Engineer: The target is a bacterial protein annotated as containing a putative restriction endonuclease domain: MEEKLLKPPLVVFEVISPSTREKDEKLKKEIYEREGISYLVLVYPDLKKAKIYRLTDNGYRKIFDAVKDKFAFELQGCAVELDFSQVWV

The starting binder is a nanobody, numbered sequentially rather than by an antibody scheme: QVQLVESGGGLVQPGGSLRLSCAASGSTSGISVMGWYRQAPGEQRESVASMEDVGIAYYADSVKGRFTISRDNAKNTVALQMNSLKPEDTAVYYCHAFETRDNDEDDYWGQGTQVTVSS

Predicted structure:
Amino acid sequence: MEEKLLKPPLVVFEVISPSTREKDEKLKKEIYEREGISYLVLVYPDLKKAKIYRLTDNGYRKIFDAVKDKFAFELQGCAVELDFSQVWV
Amino acid sequence: QVQLVESGGGLVQPGGSLRLSCAASGSTSGISVMGWYRQAPGEQRESVASMEDVGIAYYADSVKGRFTISRDNAKNTVALQMNSLKPEDTAVYYCHAFETRDNDEDDYWGQGTQVTVSS
Repeated sequence: MEEKLLKPPLVVFEVISPSTREKDEKLKKEIYEREGISYLVLVYPDLKKAKIYRLTDNGYRKIFDAVKDKFAFELQGCAVELDFSQVWV
Repeated sequence: QVQLVESGGGLVQPGGSLRLSCAASGSTSGISVMGWYRQAPGEQRESVASMEDVGIAYYADSVKGRFTISRDNAKNTVALQMNSLKPEDTAVYYCHAFETRDNDEDDYWGQGTQVTVSS
């Protein structure tokens, strides 16, 4: 029934709606904290900005504001890089 | 409330070194990330290096291997050792900190310190 392939991903991207922004941000953080997702990326298309959070023992902590920057996610000893300048085109 | 004070900027020849320092004061217990951004004339401000209180560091590709960030949590200071400086590193360097408390997220900026790399 339950297999390791059902484990949550290490990075999650969530698009945030302008009309319900504050509520969505709080809810999404709570859900993914509970699921143990290592990185949460909140994406704001209207602002062409992303907020990057890393999960700690005390919950998510904001670690980066990405506009056109490159950011490397540290995933189990492997780095995966995302170039945010190519996200907004 | 957090205040950030930078020091260590200046004029240096290509290939030289500088060390930037930044001290945080005020209500500093919630500071999770300290780091450095820079802005050259006519450019957007960009991240250079940052470090979490747990020692995880992040570097821009353009500075990897040349710059080293270090942090002293007890003194709430962050330093940037800049080696092998290039004219392209000329910019105003800003200390930056993220603060995370319960449901609040704030960030703070220093006033900036000029770094000029010119022969």

Where does it sit?

Analyst: Along target strands carrying Tyr53, Arg54 and Arg61 through Asp65, beside a helix bearing Lys26 and Lys29. All structures and binding effects here are model predictions, and experiments might disagree.

Engineer: Does E52D+T100V+E105L tend to improve or spoil binding? Binder Glu52 pairs with target Arg54 and touches Ile63, Thr100 grazes target residues 60 to 62, and Glu105 bonds to target Lys29 and Tyr53.

Analyst: It is predicted to spoil it badly, leaving no reliable pose. Leucine cannot make Glu105's salt bridge or hydrogen bond, though any of the three could be responsible.

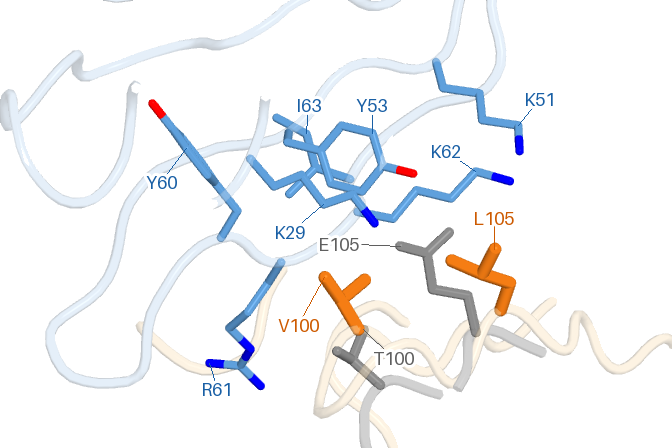
E105L and T100V overlaid on the parent's pose near target Lys29, Tyr53 and Arg61, with old side chains gray, new ones orange and target residues blue. These views use one predicted model apiece and draw its polar contacts as dashes; only those that persist from model to model count as bonds in the text.

Engineer: Does V33H+E105D hurt binding? Binder Val33 only brushes target Lys62 and Ile63, while Glu105 holds Lys29 and Tyr53.

Analyst: Yes, predicted binding suffers greatly, and the placement becomes uncertain. Aspartate keeps the charge but may be too short, or histidine may fit poorly.

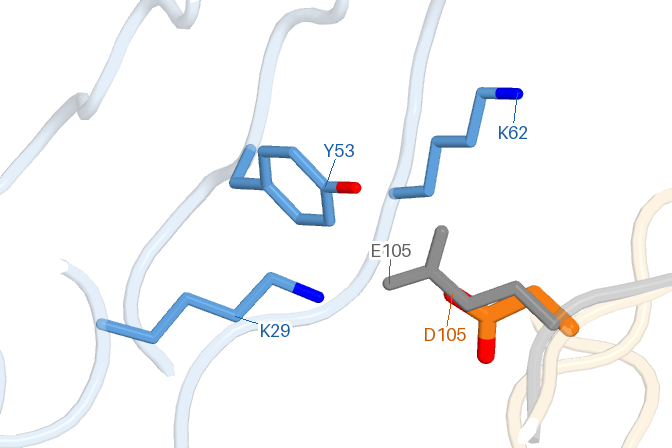
E105D overlaid on the parent's pose, with target Lys29, Tyr53 and Lys62.

Engineer: How does E52Y+F98L fare against the parent? Binder Glu52 pairs with target Arg54, and Phe98 lies across target Lys62 through Asp65.

Analyst: Far worse in the model, with no convincing pose. Trading a salt bridge for a bulky ring may be costly, but the leucine's part is unresolved.

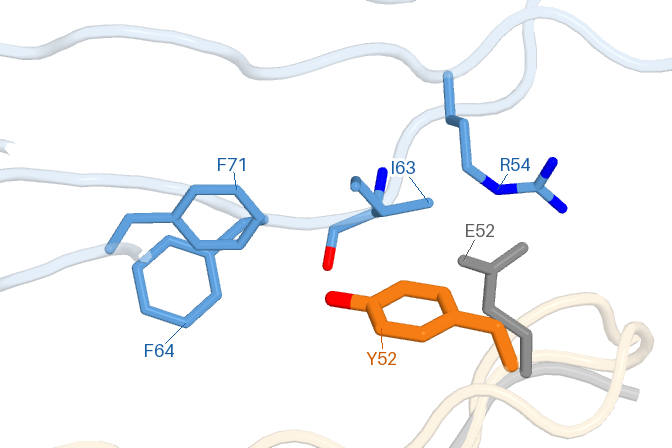
E52Y overlaid on the parent's pose, with target Arg54, Ile63 and Phe64.

Engineer: With V33I+E52Y, would binding remain the same? Both old binder residues lie by target Ile63, Val33 only just.

Analyst: No, it is expected to drop sharply, again without a dependable pose. Tyr52 is common to this variant and the previous one, which casts suspicion on it.

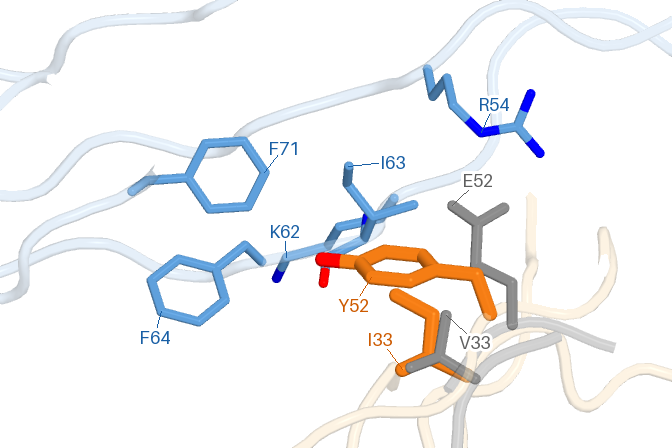
E52Y and V33I overlaid on the parent's pose, near target Arg54, Lys62 and Ile63.

Engineer: Determine whether binding rises after I56V+F98K. Binder Ile56 grazes target Arg54, and Phe98 covers the strand around Lys62.

Analyst: No, computed binding falls and the pose is unsettled. A lysine near target Lys62 could be repelled, although I56V is not tested alone.

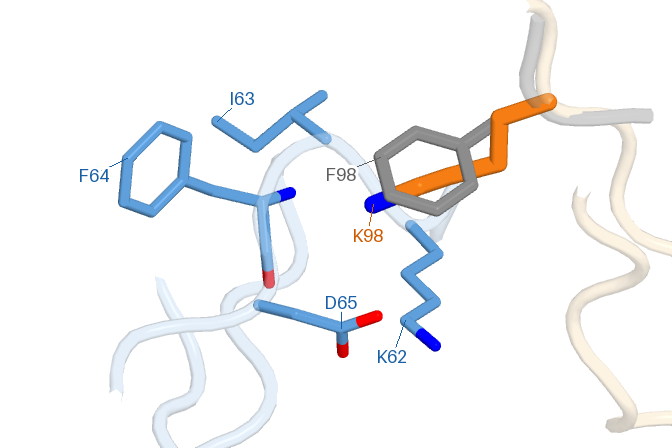
F98K overlaid on the parent's pose, with target Lys62 through Asp65.

Engineer: How's binding affected by S32D+D104M? Binder Ser32 rests on target Arg61, and Asp104 has no lasting contact.

Analyst: Positively, in the prediction, so this becomes the parent. Asp32 adds a salt bridge to Arg61, while Met104 finds no steady partner. Binder Glu52 now also packs against Arg61, and framework Gln44 and Glu46 reach target Val67 and Lys68. The new charge pair is a plausible cause, though it is not isolated.

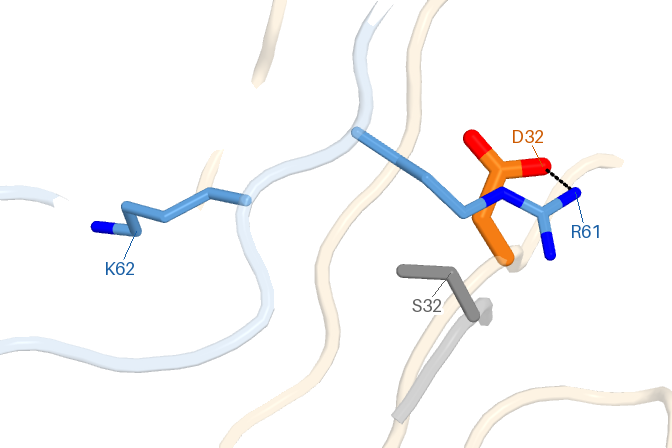
S32D beside target Arg61 and Lys62.

Engineer: Does E52V+I56W tend to improve or spoil binding? Binder Glu52 now bridges target Arg54 and Arg61, and Ile56 skims Arg54.

Analyst: The model has it spoiling binding severely, with no trustworthy pose. Valine may fill the space poorly, or tryptophan may crowd Arg54.

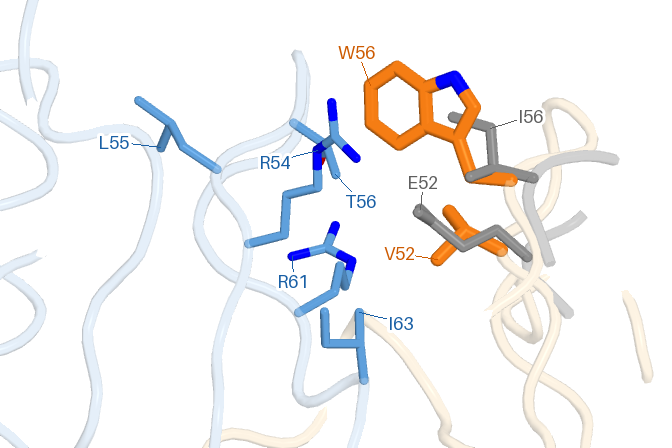
E52V and I56W near target Arg54, Arg61 and Ile63.

Engineer: Does N103Y+D107E hurt binding? Binder Asn103 has no steady partner, and Asp107 pairs with target Lys62.

Analyst: No, predicted binding is essentially unchanged, and the parent stays. Tyr103 hydrogen-bonds to target Glu33. Glu107 keeps the Lys62 bridge but sits near the like charge of target Asp65, possibly offsetting any gain.

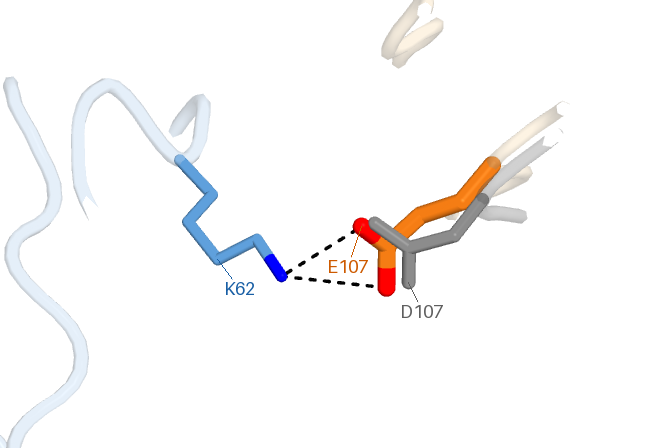
D107E with target Lys62.

Engineer: How does Y58F+E105F+D107N fare? Binder Tyr58 lies against target Ile63, Phe64 and Phe71, while Glu105 and Asp107 pair with Lys29 and Lys62.

Analyst: It is predicted to fare far worse, with no credible pose. Removing two acids that face lysines is a likely contributor.

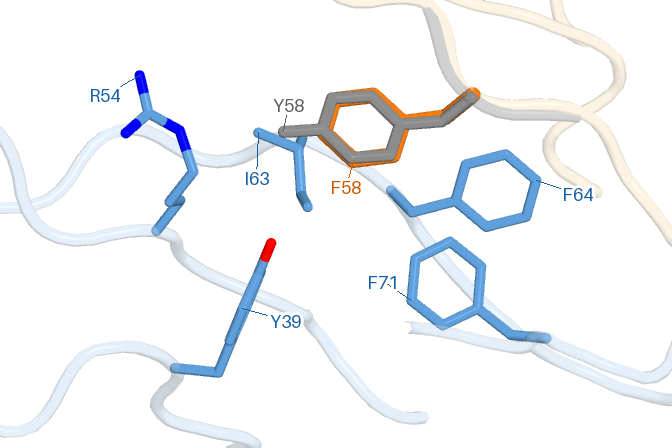
Y58F overlaid on the parent's pose, near target Ile63, Phe64 and Phe71.

Engineer: If N103Y+M104D were the only difference, would binding remain the same? Neither old binder residue has a stable contact.

Analyst: Yes, about the same in the model. Tyr103 meets target Lys29, Glu30 and Glu33, and Asp104 pairs with Lys26, while binder Glu52 stops packing against Arg61. The added contacts bring no net benefit, so the parent stays.

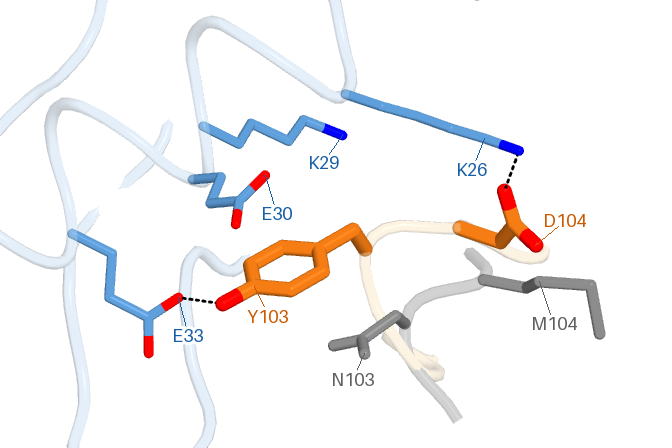
N103Y and M104D with target Lys26, Lys29, Glu30 and Glu33.

Engineer: Determine whether binding rises after V33Y+E52W. Both old binder residues touch target Arg61, and Glu52 also engages Arg54 and Ile63.

Analyst: No, it is computed to fall steeply, and no clear pose emerges. Two large rings probably overfill this area.

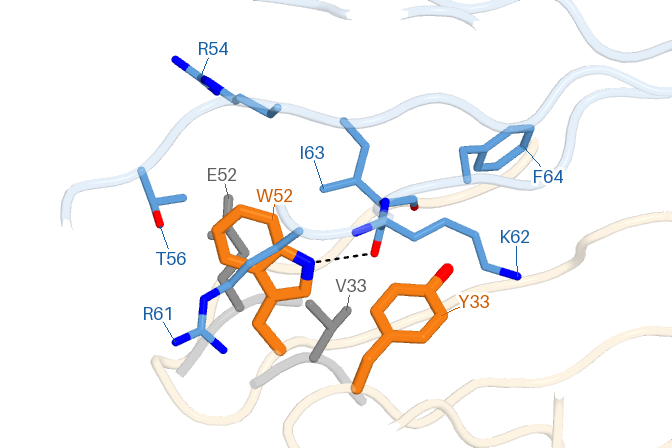
E52W and V33Y near target Arg54, Arg61 and Ile63.

Engineer: How's binding affected by D32Y+Y58F? Binder Asp32 pairs with target Arg61, and Tyr58 contacts Ile63, Phe64 and Phe71.

Analyst: Negatively, the model says. Tyr32 touches Arg61 without a salt bridge, and binder Glu52 loses its packing there. Phe58 exchanges its Phe64 contact for Arg54. The missing charge or the missing hydroxyl could account for the decline.

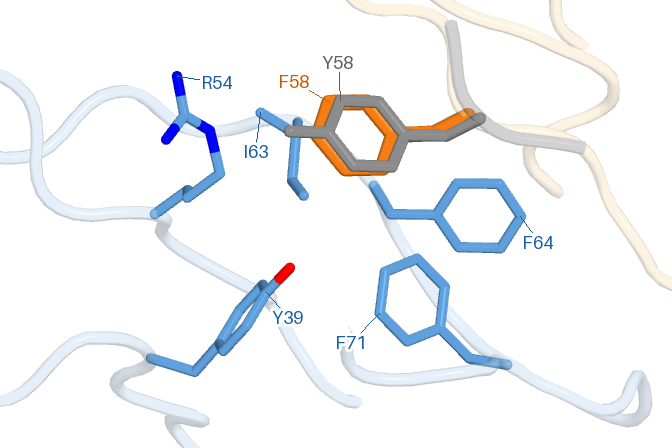
Y58F among target Arg54, Ile63, Phe64 and Phe71.

Engineer: Does E52L+N103Y+D107E tend to improve or spoil binding? Binder Glu52 bridges target Arg54 and Arg61, Asn103 is unpartnered, and Asp107 pairs with Lys62.

Analyst: It is predicted to improve it, and all three carry into the new parent. Leu52 packs against Arg61, Tyr103 against target Lys26 and Glu30, and Glu107 keeps Lys62. Since N103Y+D107E alone is neutral, E52L makes the difference in this combination.

The contacts hardly explain why: both Glu52 bridges go, binder Asp53 loses its Arg61 bridge, and Tyr58 leaves Phe64. Perhaps leucine suits the arginine's hydrocarbon stem and avoids the cost of burying a charge.

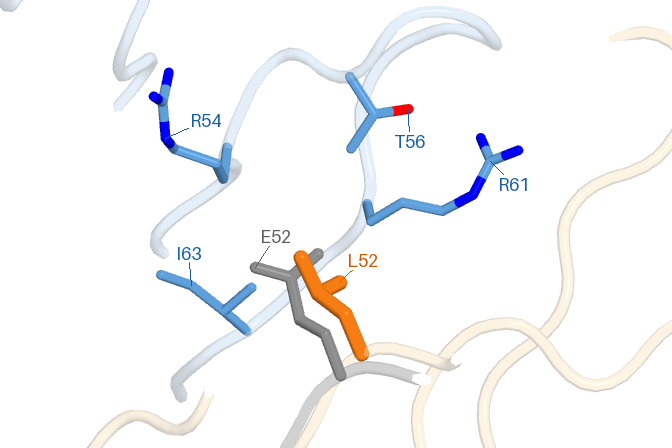
E52L with target Arg54, Arg61 and Ile63.

Engineer: Does Y59E+M104D hurt binding? Binder Tyr59 grazes target Phe64, and Met104 has no regular partner.

Analyst: No, modelled binding hardly moves, and the parent stays. Glu59 remains marginal. Asp104 pairs with target Lys26 but approaches Glu22, so attraction and repulsion may cancel.

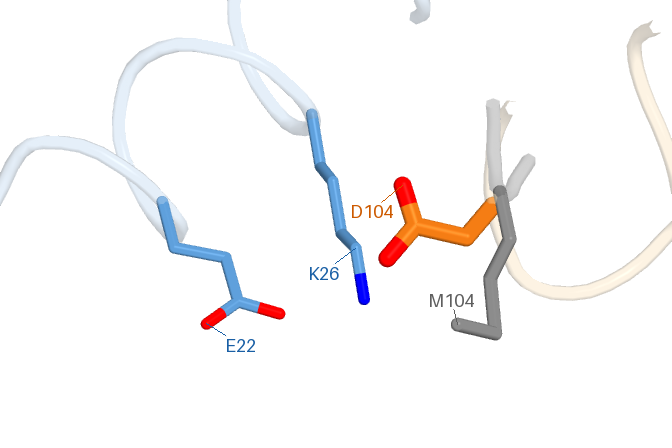
M104D with target Glu22 and Lys26.

Engineer: How does Y58P+Y59I fare? Binder Tyr58 rests on target Ile63 and Phe71, and Tyr59 brushes Phe64.

Analyst: Far worse, by prediction. Pro58 retains Ile63 but loses Phe71, while Ile59 stays peripheral. Proline probably costs aromatic packing and may distort the binder's strand.

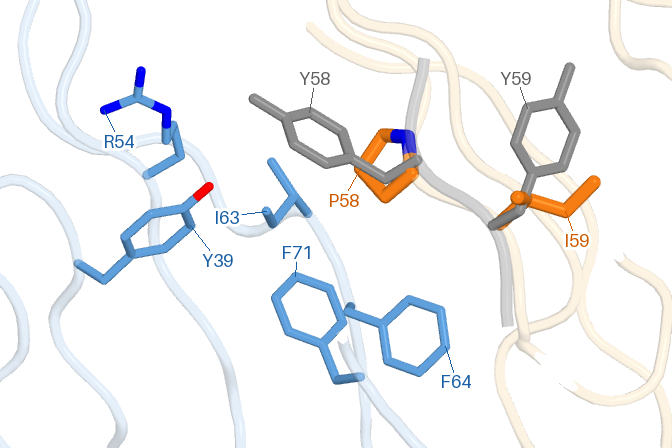
Y58P and Y59I near target Ile63, Phe64 and Phe71.

Engineer: With D32F+L52Q+Y59F, would binding remain the same? Binder Asp32 and Leu52 both contact target Arg61, and Tyr59 skims Phe64.

Analyst: No, a large decrease is predicted, with no secure pose. Arg61 loses both an acidic and a hydrophobic partner, which may be the cause.

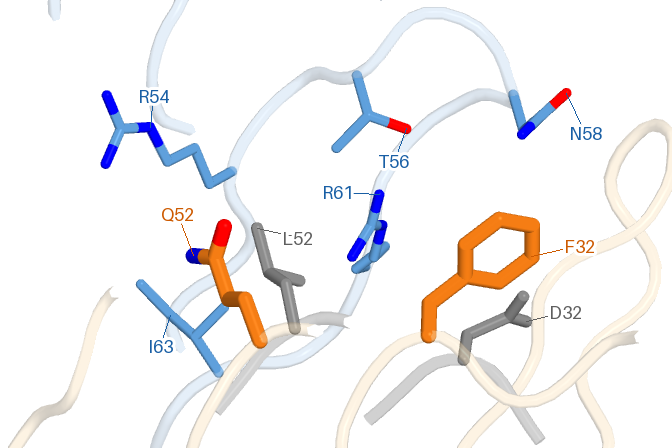
L52Q and D32F near target Arg54, Arg61 and Ile63.

Engineer: Determine whether binding rises after L52G+Y58P+E105L. These old binder residues respectively hold target Arg61, the Ile63 and Phe71 patch, and Lys29 with Tyr53.

Analyst: No, it falls heavily in the model, and the pose is indeterminate. Three contact points change together, so the blame cannot be divided.

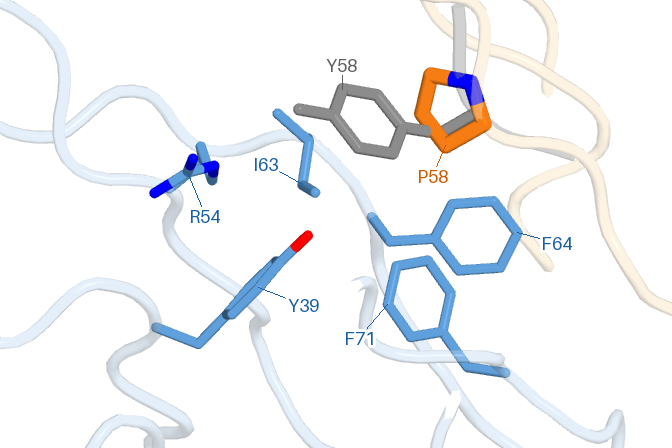
Y58P overlaid on the parent's pose, near target Ile63, Phe64 and Phe71.

Engineer: How's binding affected by Y59E+F98V? Binder Tyr59 grazes target Phe64, and Phe98 now leans on Arg61 and Lys62.

Analyst: Positively, according to the prediction, and both are kept. Glu59 stays marginal, and Val98 only brushes Lys62. The gains appear elsewhere in CDR3: binder Asp102 pairs with target Lys26, Tyr103's backbone hydrogen-bonds to Lys29, and Met104 meets Glu22. Valine may let the loop settle against the helix, though neither substitution is tested alone.

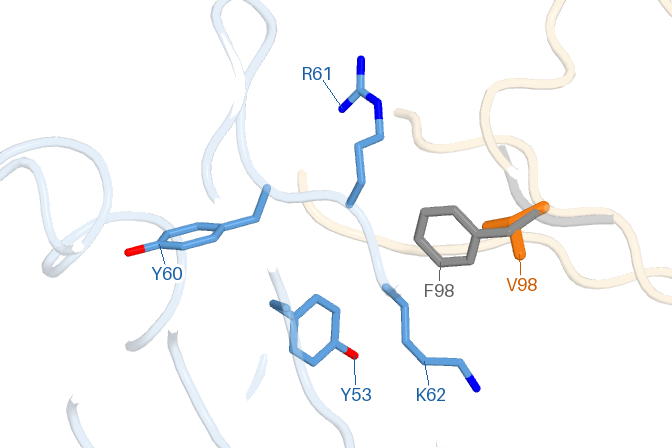
F98V near target Tyr53, Arg61 and Lys62.

Engineer: Which design comes out best overall, and what does this target want?

Analyst: The best carries S32D+E52L+Y59E+F98V+N103Y+D104M+D107E and is predicted to bind far better than the start, with a confidently modelled interface: QVQLVESGGGLVQPGGSLRLSCAASGSTSGIDVMGWYRQAPGEQRESVASMLDVGIAYEADSVKGRFTISRDNAKNTVALQMNSLKPEDTAVYYCHAVETRDYMEDEYWGQGTQVTVSS

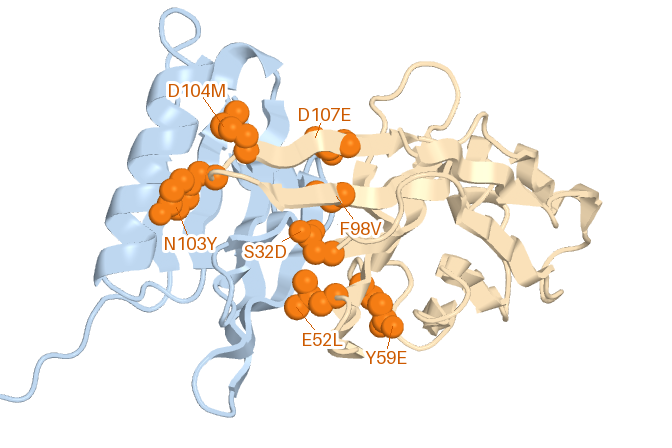
The final complex, with the target pale blue, the binder pale orange and side chains that differ from the start as orange spheres.

Analyst: The predictions favor acids facing the target's basic residues: binder Asp32 at Arg61, Asp102 at Lys26, Glu107 at Lys62, and Glu105 at Lys29 and Tyr53. Every variant replacing Glu105 is predicted to bind far worse, though each has other substitutions too.

They also favor leucine at binder position 52 against Arg61, and tyrosine at 58 over Ile63 and Phe71. Valine at 98 accompanies a CDR3 that lays Tyr103 along the helix. The unchanged framework contributes as well, with binder Tyr37 and Ser47 bonding to target Asp65, and Glu43 pairing with Lys68.

They argue against large rings at binder position 52, proline at 58, lysine at 98 and removing the acid at 32, with the caution that all come in combinations. Extra salt bridges do not guarantee better predicted binding, particularly at 104, where the target presents both charges.